# A nanobody against the strand face of a Pseudomonas DUF7693 protein

An arginine projects from a β-strand of the target, a DUF7693 domain-containing protein from Pseudomonas, offering a charged tip and a long stem beside a patch of small and aliphatic side chains. This was the site addressed by a nanobody (VHH). Nothing was tested at the bench: all structures and effects on binding were model predictions.

Target sequence: MTALLTARDVCQRLREAALGVLMFNRSETPADTGLVAVDIEGWRLLLDVEGGRLHHCEQCRCPDGREWHFNSRYGTDPVNLLSTWELAQIENLLKH

Starting nanobody: QVQLVESGGGSVQAGGSLRLSCVASGDTFSVKNYGWFRQAPGKEREGVAALLLAFSDTYYADSVKGRFTVSLDNAKNTVYLQMNSLKPEDTALYYCAAGKRLTFRVLEPEVYDYWGQGTQVTVSA

Here is the predicted structure of the unmutated complex.
Amino acid sequence: MTALLTARDVCQRLREAALGVLMFNRSETPADTGLVAVDIEGWRLLLDVEGGRLHHCEQCRCPDGREWHFNSRYGTDPVNLLSTWELAQIENLLKH
Amino acid sequence: QVQLVESGGGSVQAGGSLRLSCVASGDTFSVKNYGWFRQAPGKEREGVAALLLAFSDTYYADSVKGRFTVSLDNAKNTVYLQMNSLKPEDTALYYCAAGKRLTFRVLEPEVYDYWGQGTQVTVSA
Repeated sequence: MTALLTARDVCQRLREAALGVLMFNRSETPADTGLVAVDIEGWRLLLDVEGGRLHHCEQCRCPDGREWHFNSRYGTDPVNLLSTWELAQIENLLKH
Repeated sequence: QVQLVESGGGSVQAGGSLRLSCVASGDTFSVKNYGWFRQAPGKEREGVAALLLAFSDTYYADSVKGRFTVSLDNAKNTVYLQMNSLKPEDTALYYCAAGKRLTFRVLEPEVYDYWGQGTQVTVSA
């Protein structure tokens, strides 16, 4: 069995970016479908952002190839695990 | 809206090399990923190599990793597949594909919106 990323793994990565411990880089590529491509020191995230607000993490891939995929039926959204302050910090970082 | 034209296929002996080209035209600014797929007679179309443009990441099927290299020349709007150490099991019709959907699932044919006509690669023992 291949190990998979959990919602907690993804949430922890976002928390470290919110705290300024890890560098958060938004891709220059325009989003066509409301998804924004983000790099957090080698972790690739596809974040659903509408009107400056972060709604959910659609997909994540870490450098070792493990992936997280949002499943609205069965999954916990890593974004929902963030505190209000952490979410606000991520939303501020997405402005750049 | 995106047109794709493959070229570079042909016949080669095992151990040889080929370079496939795929010229993209039309609304190429909207493309998020390019992929190479192949289909042998009697088999399902399978992902071979792909580019995810947002991160400049490349992806490869396990069967071709270390032997095939995908790349993009933005100035020419051309996607390449360099195929080295070719084996008879690489014999297939090779397709170029372009997708507008931002996703990591770039080796899955379902995520691609536009397809080329294919170019035949034949590897003899």

Numbering runs sequentially along each chain and follows no antibody scheme. At the start, the binder's Asp57 in CDR2 formed a salt bridge with that arginine, Arg44, while its Phe55 (CDR2), Leu102 and Phe104 (both CDR3) lay against the surrounding strands. Each trial was built on, and compared with, the best design so far, called the current lead.

## The rim and the aromatic contacts

The first trial, R101K in CDR3, left predicted binding unchanged. Neither arginine nor lysine held a steady contact with the target, and the positive charge was conserved. The starting design remained the current lead.

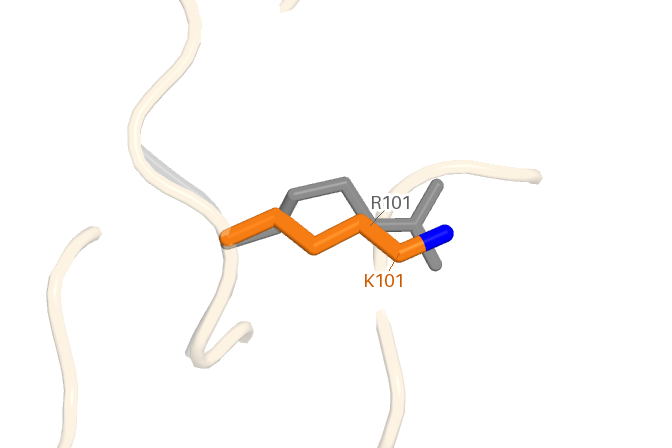
R101K, with no target residue near enough to draw; close-ups show the old side chain in gray, the new one in orange and target residues in blue. These views use one predicted model apiece and draw its polar contacts as dashes; some don't hold up in repeat predictions, and the text doesn't count them.

Trial 2 combined S30N in CDR1, F55W and Y59W in CDR2, and L102W in CDR3, and predicted affinity was lower. Ser30 had made no stable contact, but Phe55 had rested on the target's Ala37, Val38, Arg44 and Leu46, Tyr59 on its Arg61, and Leu102 on its Leu35 and Leu46. The variant could not be placed reliably. Three tryptophans may have crowded the interface, though no single substitution could be blamed.

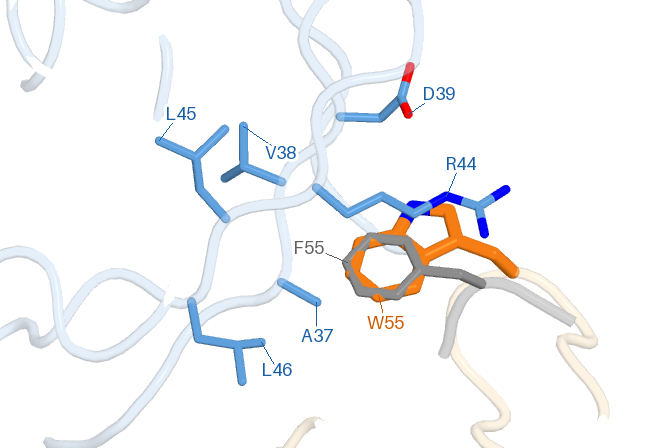
F55W beside the target's Ala37, Val38, Asp39, Arg44, Leu45 and Leu46.

With S30K alone, the design scored level with the current lead. Lysine might have paired with the target's nearby Asp32, but like serine it found no lasting partner, and it was not kept.

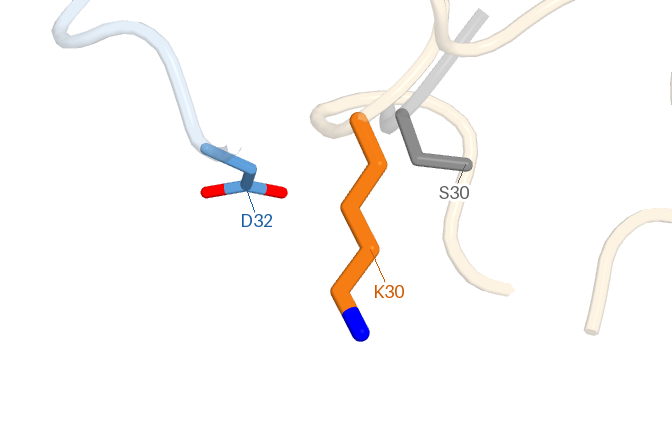
S30K and the target's Asp32.

## CDR2 and its polar partners

Predicted affinity was far lower after D57N. The salt bridge from the binder's Asp57 to the target's Arg44 gave way to a complex with no dependable model. Asparagine preserves the size of aspartate but lacks its charge, which suggested that the ion pair itself mattered.

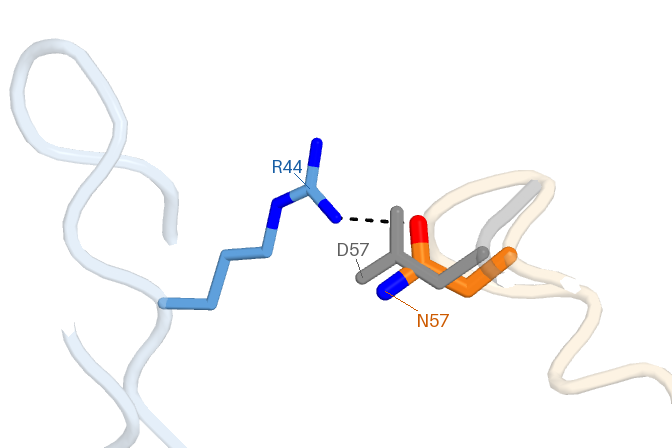
D57N and the target's Arg44.

A54K, also in CDR2, was inferior by the score. Ala54 had hydrogen-bonded through its backbone to the target's Ser27, whereas the lysine variant's position on the target was uncertain. A long, charged side chain was plausibly hard to accommodate where the main chain approached so closely.

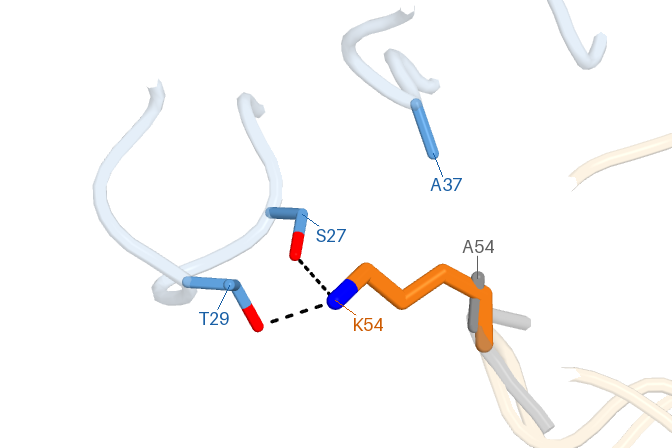
A54K near the target's Ser27, Thr29 and Ala37.

The next trial, Y59D, left predicted binding essentially unchanged. The binder's tyrosine had leaned on the target's Arg61; aspartate formed a salt bridge with it instead, and the backbone of the binder's Phe104 gained a hydrogen bond to the same arginine. Aromatic rings and carboxylates both suit arginine, and here the trade appeared even. Tyrosine stayed.

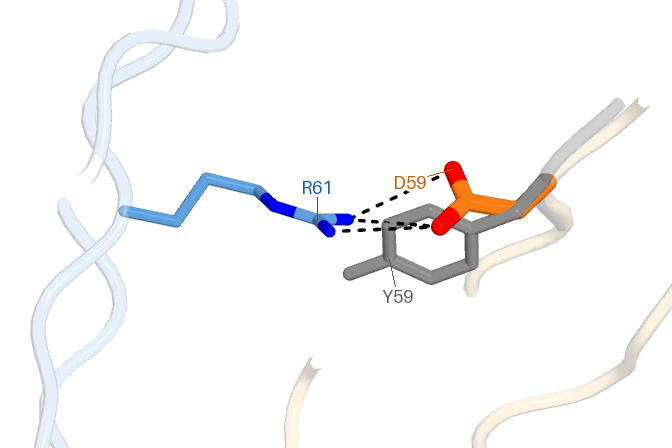
Y59D and the target's Arg61.

## The patch around the target's Leu46

L102M in CDR3 also scored about the same as the current lead. Methionine retained leucine's contacts with the target's Leu35 and Leu46 and reached Ala37 too. Either aliphatic side chain seemed to suit this nonpolar surface, and leucine was retained.

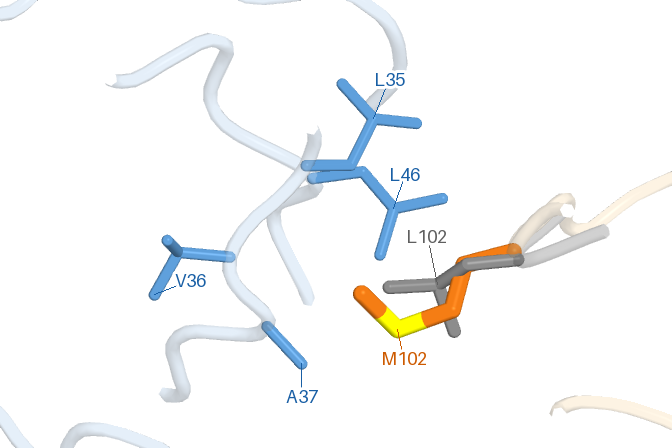
L102M with the target's Leu35, Val36, Ala37 and Leu46.

F104G reduced predicted binding. The binder's Phe104 had spanned the target's Arg44, Leu46, Gln59, Cys60 and Arg61, with a backbone hydrogen bond to Gln59. With glycine, no trustworthy arrangement emerged. Removing the ring probably left this broad surface uncovered and may also have loosened CDR3.

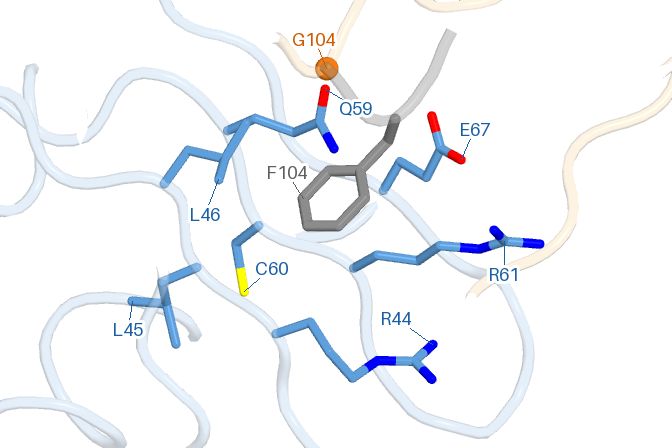
F104G opposite the target's Arg44, Leu45, Leu46, Gln59, Cys60, Arg61 and Glu67.

For L52F in CDR2, predicted affinity was higher. Leucine had held no steady contact, and phenylalanine only grazed the target's Ala37 and Leu46, but its neighbors adjusted. The binder's Phe55 left Leu46 and picked up the target's Ser27 and Asp39, while Phe104 added the target's Leu45. The larger ring may have filled space and reseated the other two. This design became the current lead.

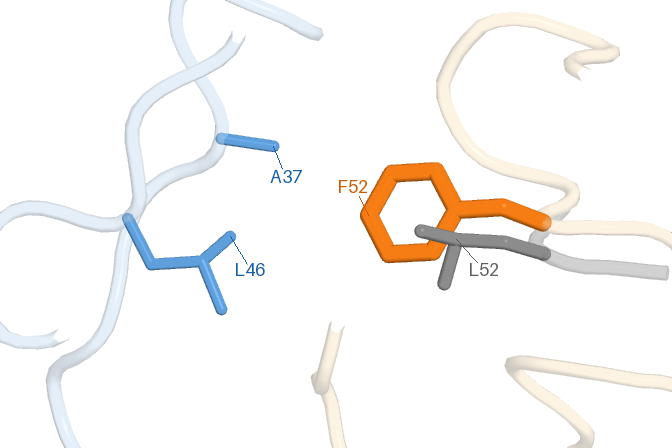
L52F with the target's Ala37 and Leu46.

## The target's Arg44 and the loop at its Asp32

D57Y scored below the new lead. Tyrosine gave up the salt bridge, lying against the target's Arg44 and hydrogen-bonding to its Asp39. The binder's Tyr59 gained a hydrogen bond to Arg44, but Phe55 moved off that arginine and onto the target's Asn25, and Phe104 lost the target's Cys60. The neutral contacts apparently could not repay the lost ion pair and disturbed packing.

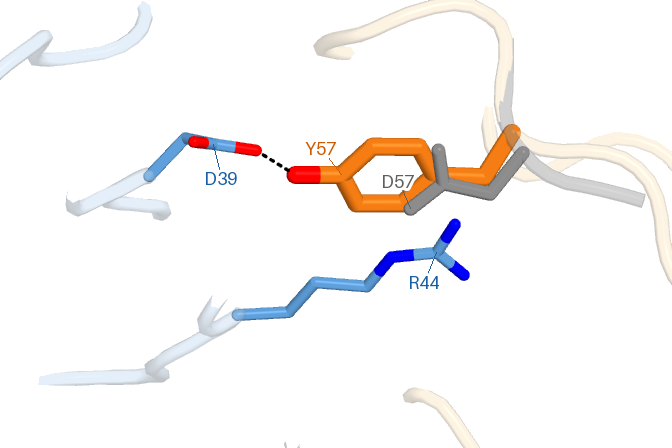
D57Y with the target's Asp39 and Arg44.

Predicted binding was unchanged by K32R in CDR1. The binder's Lys32, initially paired with the target's Asp32, rested only on the target's Thr29 in the current lead. Arginine kept that contact and restored the salt bridge, which was perhaps too exposed to contribute much. It was not carried forward.

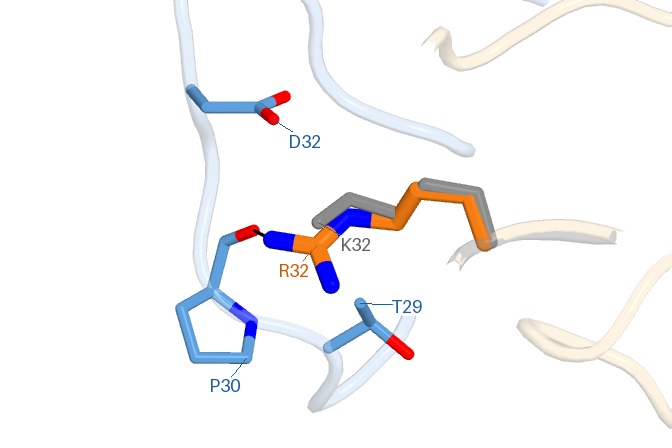
K32R beside the target's Thr29, Pro30 and Asp32.

D57W was far inferior by the score. Tryptophan lay against the target's Asp39 and Arg44 with no salt bridge. The binder's Tyr59 again hydrogen-bonded to Arg44, Phe55 shifted from it to the target's Asn25 and Arg26, and Phe104 lost both Cys60 and Arg61 of the target. Added bulk seemed to compound the loss of charge.

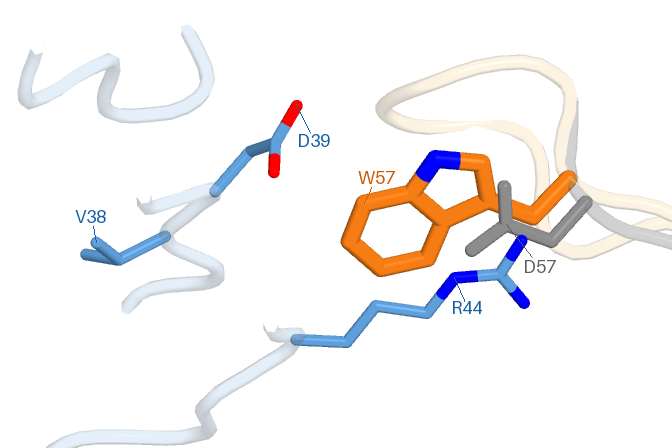
D57W with the target's Val38, Asp39 and Arg44.

## The strands bearing the target's His69 and Arg61

R105Q in CDR3 improved predicted binding. Like arginine, glutamine lay against the target's His69 and hydrogen-bonded to it, and it added a hydrogen bond to the target's Glu67. A shorter amide, able both to donate and to accept, may have fitted this polar pair better. The substitution joined L52F in the current lead.

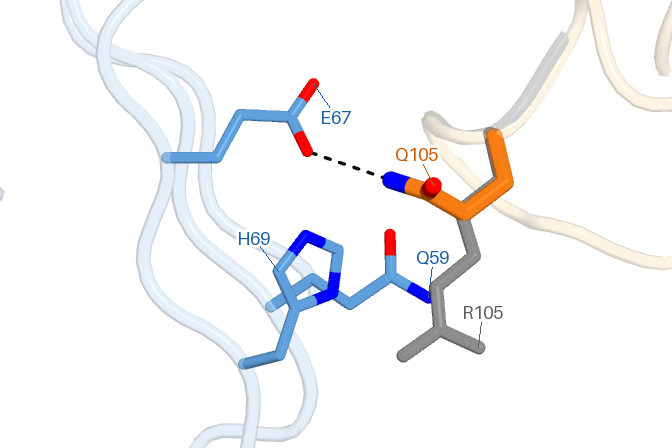
R105Q with the target's Gln59, Glu67 and His69.

With Y59I, predicted affinity was lower. The binder's tyrosine had packed against the target's Arg61, which isoleucine merely brushed. Since aspartate had been tolerated earlier, the likely shortcoming was that isoleucine offered this arginine neither a ring nor a negative charge.

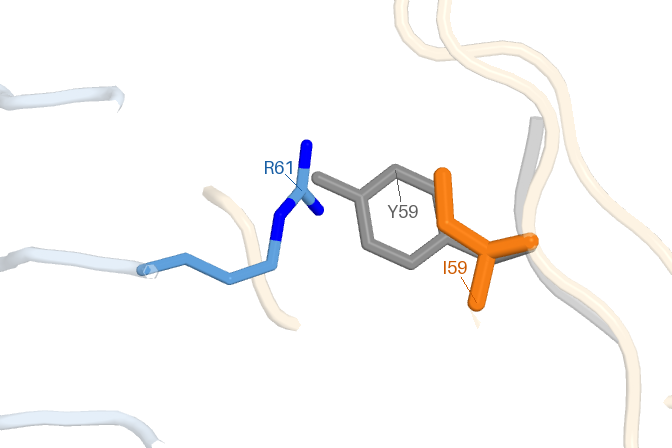
Y59I and the target's Arg61.

## The loop at the target's Pro30 and the adjoining strands

F29L in CDR1 scored on a par with the current lead. The binder's phenylalanine had rested on the target's Pro30, and leucine made no steady contact, so that packing appeared dispensable. The lead stayed as it was.

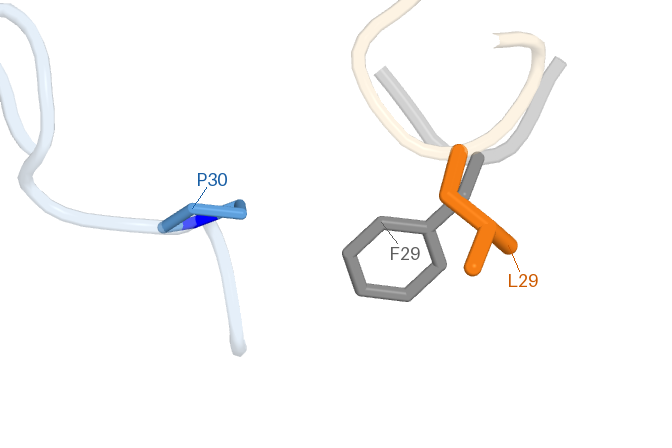
F29L and the target's Pro30.

D57Y was then tried on the lead carrying Gln105, and predicted binding was greatly reduced. Tyrosine again replaced the salt bridge with packing on the target's Arg44, and it both touched and hydrogen-bonded to Asp39. The binder's Phe55 slid from Arg44 to the target's Asn25 and Arg26, and Phe104 lost the target's Cys60. A regained salt bridge from the binder's Lys32 to the target's Asp32 evidently did not compensate.

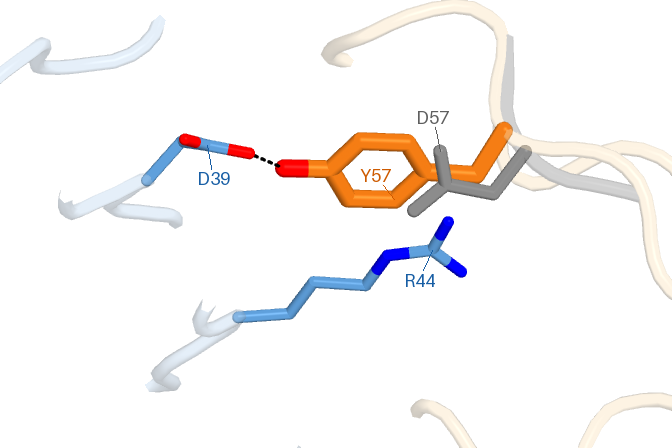
D57Y beside the target's Asp39 and Arg44.

Trial 17 brought together F29L, V31M and K32A in CDR1 with Y112K in CDR3, and it scored above the current lead. The binder's Phe29 had packed on the target's Pro30 and Lys32 on its Thr29, while Val31 had no stable partner. All three replacements only skimmed Pro30, and position 112 had no steady contact before or after. The binder's Leu102 now reached the target's Thr29 and Phe52 settled onto its Leu46, although Phe104 lost its Leu45.

A reshaped CDR1 may have let the central residues sit closer, but no one substitution could be credited, and F29L alone had been neutral. All four were carried forward.

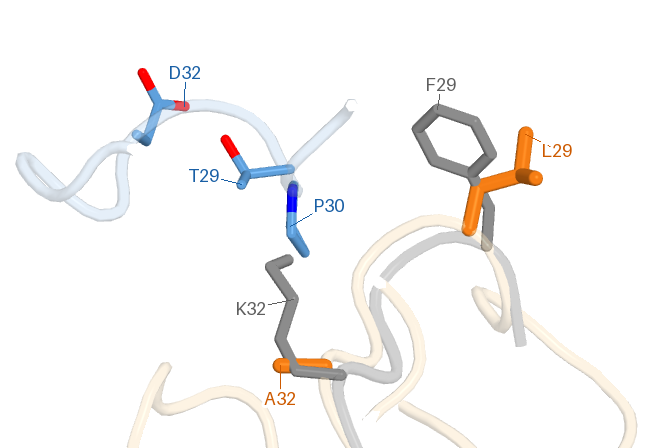
K32A and F29L with the target's Thr29, Pro30 and Asp32.

F104L in CDR3 was inferior by the score. Leucine preserved the backbone hydrogen bond to the target's Gln59 and most of the packing, but it did not reach Arg61. The binder's Phe52 also lost its packing on the target's Leu46, Leu102 its contact with Thr29, and Gln105 its hydrogen bond to His69. Together with the glycine result, this suggested that the full ring helped seat its neighbors.

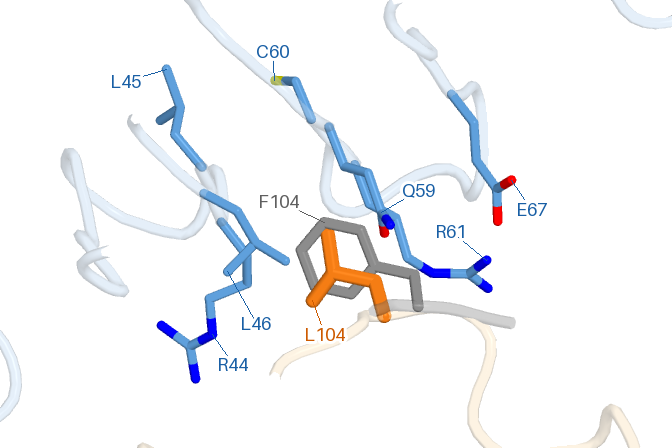
F104L opposite the target's Arg44, Leu45, Leu46, Gln59, Cys60, Arg61 and Glu67.

After A54S in CDR2, predicted affinity was about the same. A hydrogen bond from serine to the backbone of the target's Glu28 replaced alanine's backbone bond to Ser27. The position seemed to accept a small polar side chain where it had not accepted lysine. Alanine was kept.

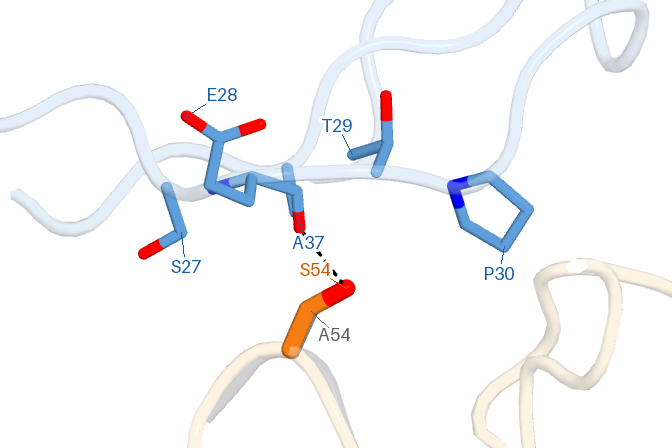
A54S near the target's Ser27, Glu28, Thr29, Pro30 and Ala37.

## The interface as a whole

The best design came from trial 17 and carried F29L, V31M, K32A, L52F, R105Q and Y112K. It scored far above the start, with a confidently modelled interface.

Final nanobody: QVQLVESGGGSVQAGGSLRLSCVASGDTLSMANYGWFRQAPGKEREGVAALFLAFSDTYYADSVKGRFTVSLDNAKNTVYLQMNSLKPEDTALYYCAAGKRLTFQVLEPEVKDYWGQGTQVTVSA

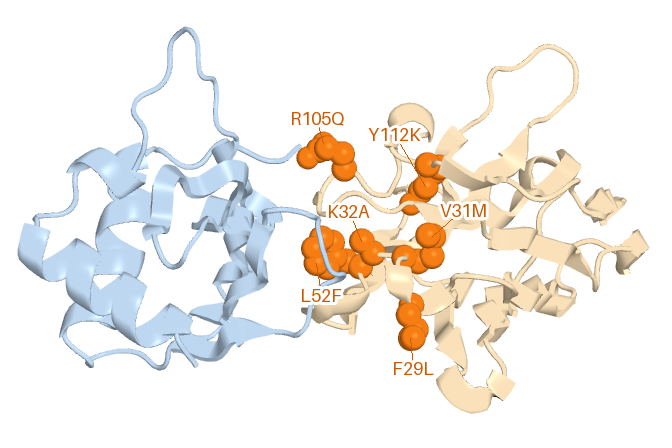
The final complex, with the target in pale blue, the binder in pale orange and side chains that differ from the start as orange spheres.

The predictions favored a negative charge at binder position 57, facing the target's Arg44, and phenylalanine at 104, spanning the strands from Arg44 to Arg61. Around the target's Ala37 and Leu46, they favored phenylalanine at binder position 52, alongside the retained Phe55 and a leucine or methionine at 102. Among the polar contacts, glutamine at 105 suited the target's His69, the retained Thr103 hydrogen-bonded to its Gln59, and either tyrosine or aspartate at 59 served its Arg61. Position 54 did best with a small residue, and CDR1 needed no salt bridge.

The changes to avoid, by these predictions, were neutral or bulky replacements for the binder's Asp57, a smaller side chain at 104, lysine at 54, isoleucine at 59 and, more tentatively, several tryptophans introduced at once.